Mutational analysis of a minibinder against a SEC-C domain-containing protein

The target was a SEC-C domain-containing protein from Eubacteriales: MSYYQDWTIKSENVENEQLYRAYVQRYYDLEKAAYDKILSEYPNNKELLVGTAKEMADKFGFPYSEMEVFVGFLDGIKNSLNNTLVVDEIVDDTPIELDIDYKKLYLNMLDAKADWLYKLSSWNQVFDQETMDSLKQEFRQSNMAHSDKVGRNDPCPCGSGKKYKKCCINK

The starting design was a 67-residue minibinder: MNDDEIFVRWLLRQIRRVVRRRLREIKRNGGDDSALLEKLVRLVSAFLALILRQMARMLEEEEEEEQ

Structure prediction before any mutation:
């Protein structure tokens, strides 16, 4: 059984709610710590982001007994990379590079509503507050169901920007 | 944000991830995948039930704290 298959089974096993909750809490803690380390060491994190799966998991603080959780983390970050990462067949010696697009990472954390991640103070190592505010505004603009081909300052087609959810829900 | 809110948001992310993955698997098989579809429906239903129970607990806790 591959790490990715093991992750898939465990992350979908909701038969015992208490055990599942503990598993999810463990994933969240490890994920948050991994992102915090990556962001805190930016821009000097390049050695952290290249290595075998086993070496990288160790550097990120994933115990070897939880390598499937590490592969779950990789599955979560893969859409924020400039390179392609195939998680399905990862083994201990699989070489991995995480070429992170940090703007895309931040936007994806916003899209996931992952407050515990995008509010990490370590983001200040990567972006100043003005840049983060601009990214939040970009995310709001891209979430409108209508075309954004006209300028960013265009009002919501249904009226005021703050009432967009009521108008957009009504189609 | 408290751990209960994080858990609900994680479950919603998990539903989206599971649906996308299972539908891709069904498409790749190219055949009659009614057994895989039934497993998907059961899994999504189990996640939704867990979300609803969690949200009900959170609402009860808010009512108690306000009083």
């Amino acid at each position: 059984m591959s790490y990715y298959q093991d992750w898939t089974i465990k992350s979908e096993n909701v038969e015992n709610e208490q055990l599942y909750r503990a598993y999810v809490q463990r994933y969240y803690d490890l994920e948050k710590a991994a992102y915090d380390k990556i962001l805190s060491e930016y821009p000097n994190n390049k050695e952290l982001l290249v290595g075998t799966a086993k070496e990288m998991a160790d550097k990120f603080g994933f115990p070897y007994s939880e390598m499937e959780v590490f592969v779950g983390f990789l599955d979560g970050i893969k859409n924020s990379l400039n390179n392609t990462l195939v998680v399905d067949e990862i083994v201990d010696d699989t070489p991995i590079e995480l070429d992170i697009d940090y703007k895309k990472l931040y936007l994806n954390m916003l899209d996931a509503k992952a407050d515990w991640l995008y509010k990490l103070s370590s983001w200040n190592q990567v972006f100043d507050q003005e840049t983060m505010d601009s990214l939040k505004q970009e995310f709001r603009q891209s979430n409108m169901a209508h075309s954004d081909k006209v300028g960013r300052n265009d009002p919501c087609p249904c009226g005021s920007g703050k009432k967009y959810k009521k108008c957009c829900i009504n189609k | 944000m408290n751990d209960d809110e994080i858990f609900v948001r994680w479950l919603l992310r998990q539903i989206r991830r599971v649906v996308r993955r299972r539908l891709r698997e069904i498409k790749r098989n190219g055949g009659d995948d009614s057994a895989l579809l039934e497993k998907l429906v059961r899994l999504v239903s189990a996640f939704l039930a867990l979300i609803l129970r969690q949200m009900a607990r959170m609402l009860e806790e808010e009512e108690e704290e306000e009083q």

The site was mostly helical, with a nonpolar surface formed by target Trp7, Val14, Tyr20, Val24, Tyr28 and Trp116. Its charged residues included Glu12, Glu17, Arg21, Glu31, Asp75 and Asp115. The binder's first helix supplied most of the interface, while its second lay against the stretch from target Glu12 to Arg21.

Nothing was measured in the laboratory: every structure and outcome was a computed prediction. Each variant was compared with the template, the best design so far. Below, all mutations are in the binder, and three-letter names denote target residues unless marked otherwise.

The first variant changed phenylalanine 7 to methionine, arginine 17 to serine, leucine 50 to alanine and arginine 57 to tyrosine. The phenylalanine and leucine had packed around Tyr20, and the arginines had paired with Asp75 and Glu17. Predicted binding was greatly reduced. The binder could not be placed reliably, perhaps because packing and charge pairing were removed together.

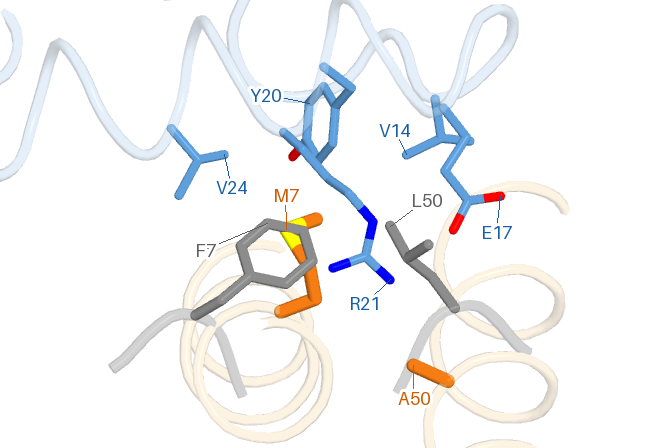
Phenylalanine 7 to methionine and leucine 50 to alanine, with old side chains gray, new ones orange and target residues, including Tyr20 and Val24, blue. Throughout, dashed lines are the polar contacts of just the one model drawn; a bond that most other predictions lack is treated as absent in the text.

Variant 2 combined arginine 16 to phenylalanine, near Asp111, with second-helix mutations of leucine 50 to glutamate, arginine 53 to isoleucine and glutamine 54 to threonine. These had contacted Tyr20, Glu17 and Arg21, respectively. Predicted affinity was far lower, and no dependable complex emerged. Placing glutamate near Glu17 while withdrawing a positive charge may have caused repulsion.

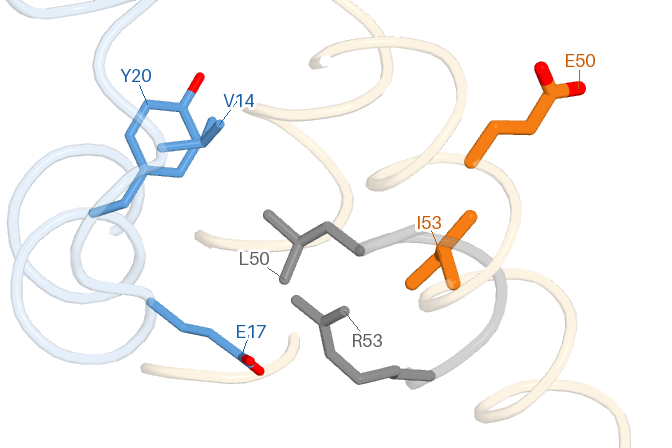
Leucine 50 to glutamate and arginine 53 to isoleucine, overlaid on the template pose near target Val14, Glu17 and Tyr20.

Variant 3 altered the second helix: phenylalanine 47 to tyrosine, arginine 53 to lysine, glutamine 54 to methionine and arginine 57 to phenylalanine. The original ring had rested on Val14 and Tyr20, the arginines had paired with Glu17, and the glutamine had bonded to Arg21. Predicted binding was essentially unchanged. The tyrosine hydrogen-bonded to the Ser11 backbone and the lysine kept a bridge to Glu17, possibly offsetting the polar contacts lost.

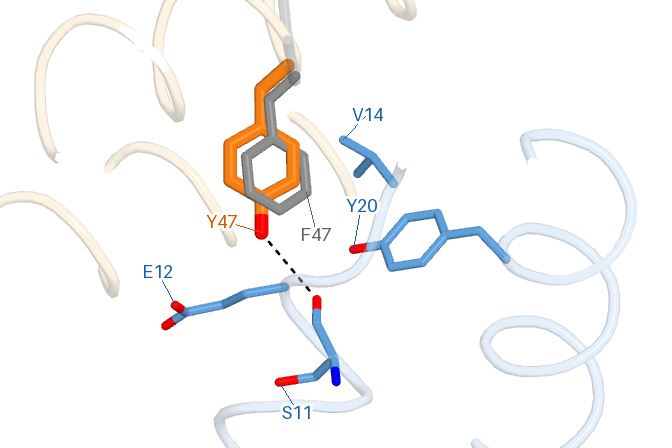
Phenylalanine 47 to tyrosine beside target Ser11, Val14 and Tyr20.

In the first helix, variant 4 changed arginine 9 to lysine and glutamine 14 to methionine. The arginine had contacted Lys113, Asp115 and Trp116, and the glutamine had hydrogen-bonded to Ser11. Predicted binding was improved, and this became the template. The lysine retained Asp115 and Trp116, while the methionine packed against Trp7 and Tyr28. A flexible nonpolar chain plausibly suited these aromatic neighbors, although neither mutation was tested alone.

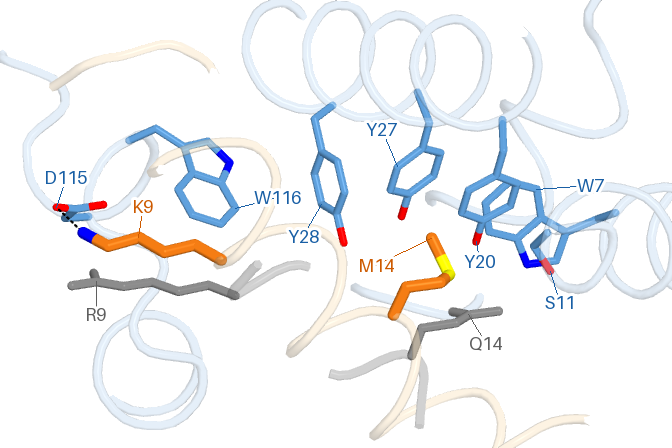
Glutamine 14 to methionine and arginine 9 to lysine among target Trp7, Tyr28, Asp115 and Trp116.

Variant 5 changed phenylalanine 7 to glutamine, tryptophan 10 to glutamate, arginine 13 to tyrosine and arginine 21 to serine. The rings had covered Val24 and its neighbors, and the arginines had paired with Glu31 and Glu12. The combination was computed to be unfavorable. The tyrosine bonded to Glu31, but the glutamine found no lasting partner and the glutamate lay against Tyr28 and Trp116. Polar groups probably covered this nonpolar surface poorly.

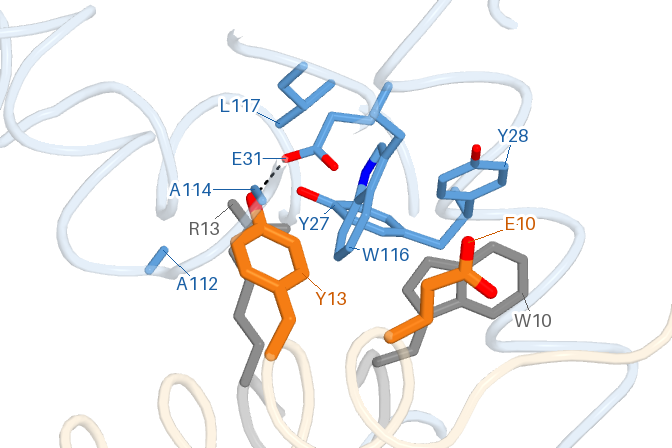
Arginine 13 to tyrosine and tryptophan 10 to glutamate near target Tyr28, Glu31 and Trp116.

Variant 6 paired arginine 21 to glutamate with leucine 50 to phenylalanine. The arginine had engaged Thr8, Ser11 and Glu12, and the leucine Val14, Glu17 and Tyr20. This was predicted to weaken binding severely and left the geometry uncertain. Repulsion from Glu12 or crowding by the larger ring could have been responsible.

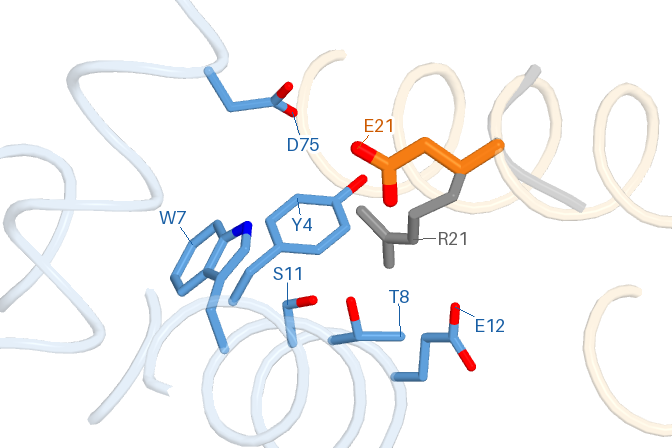
Arginine 21 to glutamate, overlaid on the template pose near target Thr8, Ser11 and Glu12.

Variant 7 changed phenylalanine 7 to tryptophan and glutamine 54 to valine. Both old residues had contacted Arg21, and the phenylalanine also Val24. Predicted affinity was higher, so both mutations entered the template. The tryptophan packed against Tyr20, Arg21 and Val24 and hydrogen-bonded to Glu17, which the valine only grazed. The indole, with its broader face and NH donor, seemed the likelier contributor.

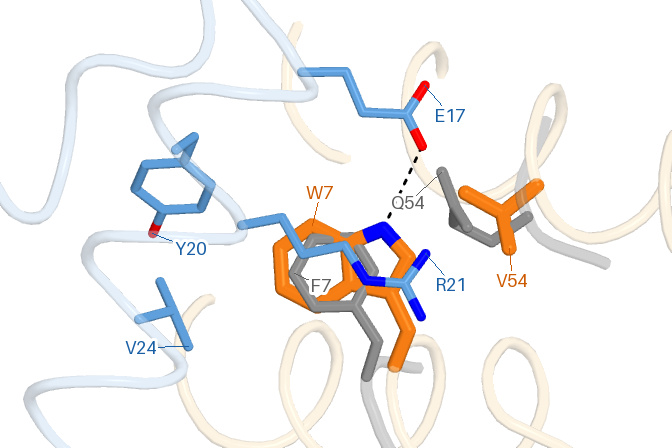
Phenylalanine 7 to tryptophan and glutamine 54 to valine beside target Glu17, Tyr20, Arg21 and Val24.

Variant 8 changed lysine 9 to glutamate and leucine 43 to glutamate, at contacts with Asp115 and Glu12, respectively. Predicted affinity stayed about level. The binder shifted, glutamate 9 paired with Lys113, and glutamate 43 disengaged. Having both charges nearby on the target may have let position 9 switch partners.

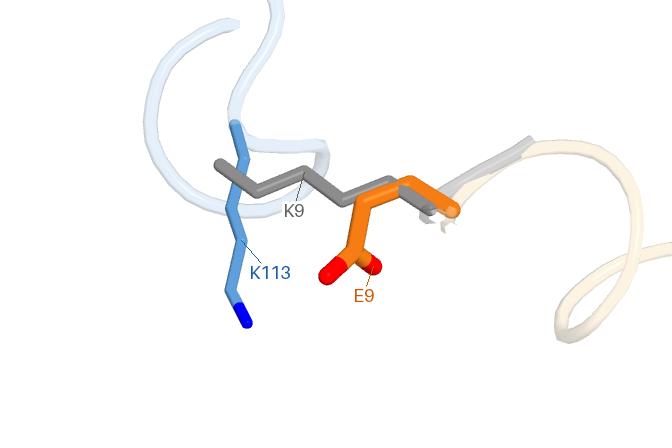
Lysine 9 to glutamate beside target Lys113, with the template superimposed on the new pose.

Variant 9 changed arginine 16 to lysine and leucine 50 to proline. The arginine had held Asp111, and the leucine had rested on Val14 and Glu17. Predicted binding was sharply reduced. The binder moved, the lysine lost Asp111, and the proline merely brushed Arg21. Lacking a backbone NH, proline may have disrupted the second helix.

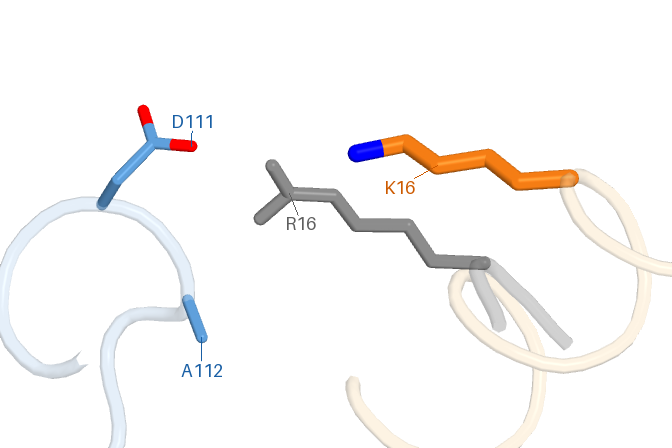
Arginine 16 to lysine near target Asp111 and Ala112.

Variant 10 changed aspartate 4 to tryptophan, alanine 46 to tryptophan, valine 54 to histidine and arginine 57 to aspartate. The charged originals had paired with Arg21 and Glu17, while the small ones had skimmed Val14 and Glu17. The set was computed to be highly unfavorable. No trustworthy arrangement resulted, leaving added bulk and lost charge complementarity as possible causes.

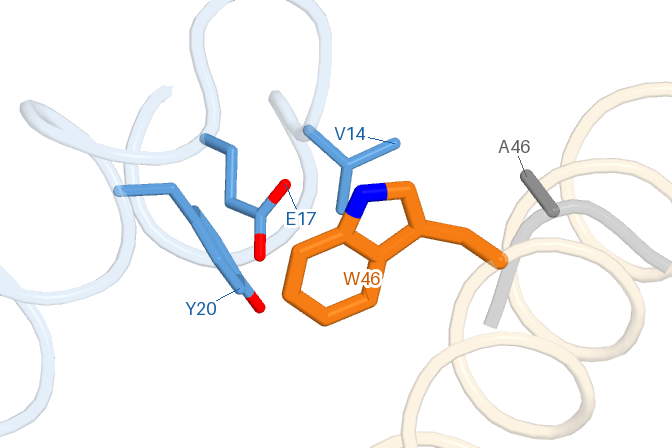
Alanine 46 to tryptophan near target Val14, Glu17 and Tyr20.

Variant 11 combined leucine 11 to phenylalanine, at a contact with Tyr20, and arginine 57 to tyrosine, at a salt bridge with Glu17. Predicted affinity was much lower, and the binder's placement was unresolved. Since variant 3 had tolerated a ring at position 57, crowding at position 11 seemed more likely.

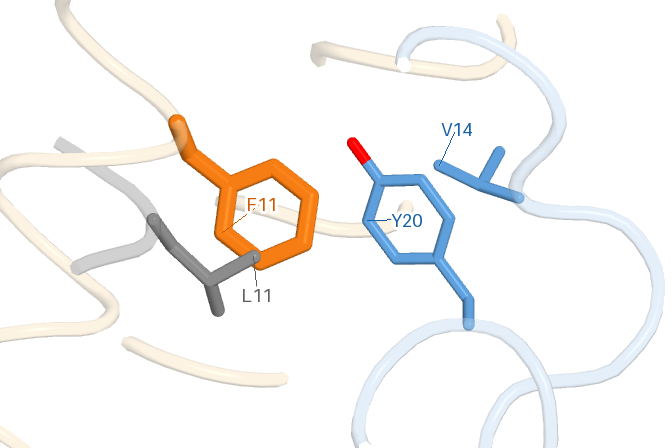
Leucine 11 to phenylalanine beside target Val14 and Tyr20.

Variant 12 changed methionine 14 to proline, arginine 17 to glutamine, arginine 21 to glutamate and arginine 22 to lysine. The methionine had packed against Trp7, Val24 and Tyr28, and the arginines had paired with Asp75 or Glu12. These mutations were predicted to weaken binding. The proline and glutamine made only glancing contacts, and the glutamate bonded to Tyr4, while the lysine kept Glu12. Lost packing, lost salt bridges and helix strain could all have contributed.

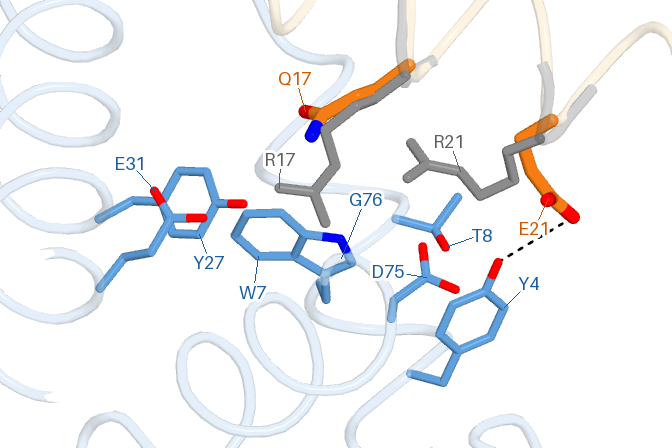
Arginine 21 to glutamate and arginine 17 to glutamine near target Tyr4, Tyr27 and Asp75.

Variant 13 changed arginine 13 to tyrosine and arginine 17 to glutamine, at salt bridges with Glu31 and Asp75. The pair was computed to be roughly neutral. The tyrosine packed against Tyr28, Ala112 and Trp116, and the glutamine preserved a hydrogen bond to Tyr27. Binder Arg24 took over Asp75, perhaps compensating.

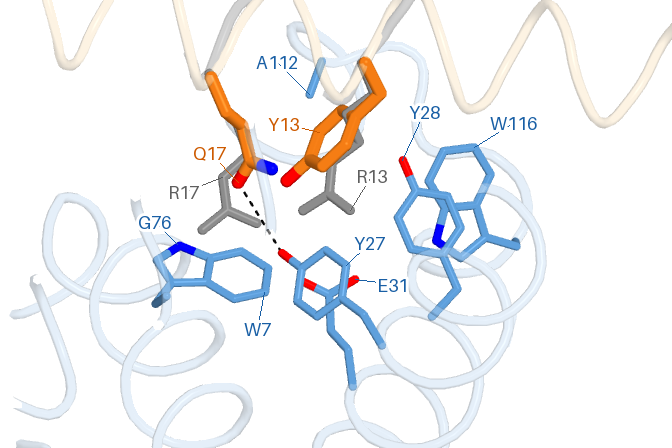
Arginine 13 to tyrosine and arginine 17 to glutamine among target Tyr27, Tyr28, Ala112 and Trp116.

Variant 14 changed isoleucine 6 to phenylalanine, tryptophan 10 to leucine, arginine 13 to tyrosine and arginine 22 to asparagine. The isoleucine had lacked a stable partner, the tryptophan had covered Val24, Gln25, Tyr28 and Trp116, and the arginines had paired with Glu31 and Glu12. Predicted binding was improved, and all four were carried forward. The phenylalanine and leucine packed against Tyr28 and Trp116, and the asparagine bonded to Glu12. The tyrosine bonded to Glu31 while covering Ala112, Ala114 and Trp116. Because earlier variants with this tyrosine had brought no gain, joint packing around Trp116 was a plausible explanation.

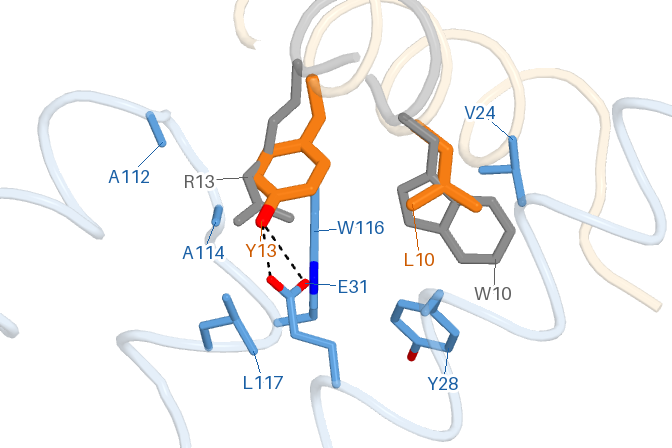
Arginine 13 to tyrosine and tryptophan 10 to leucine among target Val24, Tyr28, Glu31 and Trp116.

Variant 15 changed arginine 17 to isoleucine and phenylalanine 47 to tyrosine. The arginine had engaged Tyr27, Glu31, Gly72 and Asp75, and the phenylalanine Val14 and Tyr20. Predicted binding was effectively unchanged. The isoleucine packed against Tyr27 and the tyrosine hydrogen-bonded to Tyr20 and the Ser11 backbone, which may have balanced the missing salt bridges.

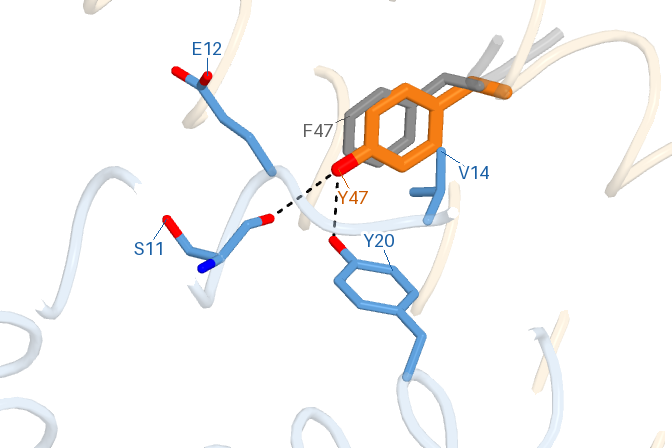
Phenylalanine 47 to tyrosine with target Ser11, Glu12, Val14 and Tyr20.

Variant 16 combined aspartate 4 to tryptophan, at the salt bridge with Arg21, and valine 54 to tyrosine, at a faint contact with Glu17. Predicted affinity was lower. Neither ring found substantial packing, and binder Trp7 lost its bond to Glu17, suggesting that polar contacts had been surrendered for little return.

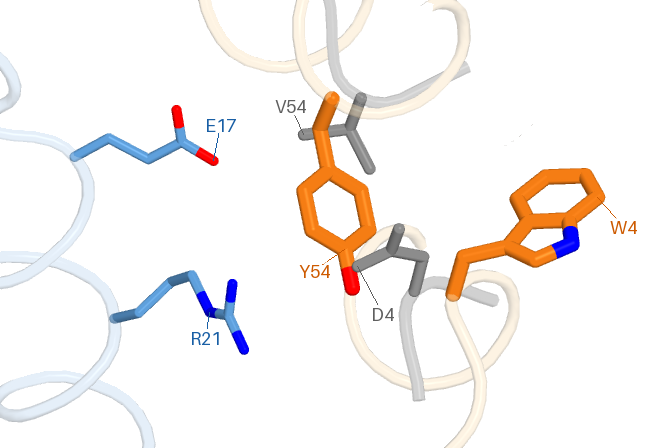
Valine 54 to tyrosine and aspartate 4 to tryptophan near target Glu17 and Arg21.

Variant 17 changed tyrosine 13 to glutamate, valine 18 to isoleucine, arginine 20 to alanine and arginine 57 to methionine. The tyrosine had engaged Glu31 and the Trp116 patch, the valine Glu12, and arginine 57 Glu17; arginine 20 had no regular partner. The result was computed to be unfavorable. The isoleucine kept Glu12, but the methionine disengaged and the glutamate scarcely reached the target. Exchanging a ring for an acid near Glu31 probably contributed.

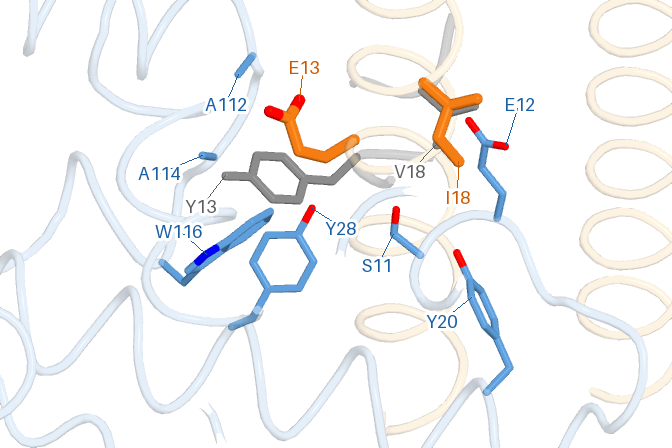
Tyrosine 13 to glutamate and valine 18 to isoleucine near target Glu12, Tyr28 and Trp116.

Variant 18 changed leucine 43 to valine, against Glu12, and alanine 46 to asparagine, at the edge of Val14. Predicted affinity remained similar. Both replacements kept those contacts, consistent with these positions tolerating modest changes in size.

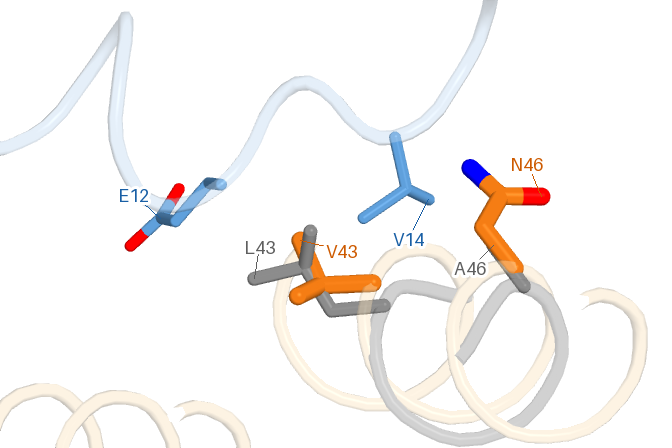
Leucine 43 to valine and alanine 46 to asparagine beside target Glu12 and Val14.

Variant 19 changed leucine 10, leucine 11 and methionine 14 each to isoleucine, and leucine 43 to tyrosine. The first-helix residues had covered nonpolar surface including Trp7, Tyr20 and Val24, while leucine 43 had met Glu12. Predicted binding was greatly reduced. Positions 10, 11 and 43 kept their partners, but isoleucine 14 exchanged Trp7 and Ser11 for Tyr27, and binder Phe6 lost Trp116. Branching near the backbone may have impaired the fit, though the contacts did not fully explain so large an effect.

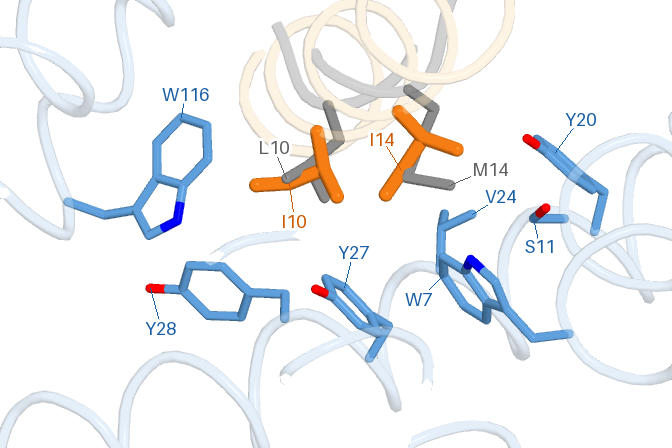
Methionine 14 to isoleucine and leucine 10 to isoleucine among target Trp7, Val24, Tyr27 and Trp116.

The best design was variant 14, which included the mutations of variants 4 and 7 and had far higher predicted affinity than the start: MNDDEFWVKLLLYMIRRVVRRNLREIKRNGGDDSALLEKLVRLVSAFLALILRVMARMLEEEEEEEQ

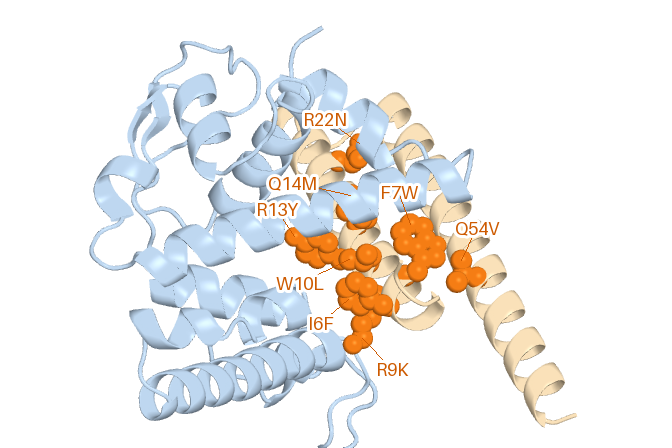
The final complex, with the target pale blue, the binder pale orange and side chains differing from the start as orange spheres.

Overall, the predictions favored nonpolar coverage of target Trp7, Tyr20, Val24, Tyr28 and Trp116 by binder Phe6, Trp7, Leu10, Leu11, Tyr13 and Met14, with the rings at positions 7 and 13 also hydrogen-bonding to target glutamates. The second helix contributed an aromatic residue at 47 and leucine at 50. Around this core, the favored design paired binder Asp4 with target Arg21 and binder Arg21 with target Glu12, whereas the charges at binder positions 9 and 17 appeared replaceable. Although mutations were never tested singly, the predictions disfavored variants with helical prolines, acids at 10, 13 or 21, tryptophan at 4, phenylalanine at 11, several isoleucines in the core, or any of the tested replacements for leucine 50.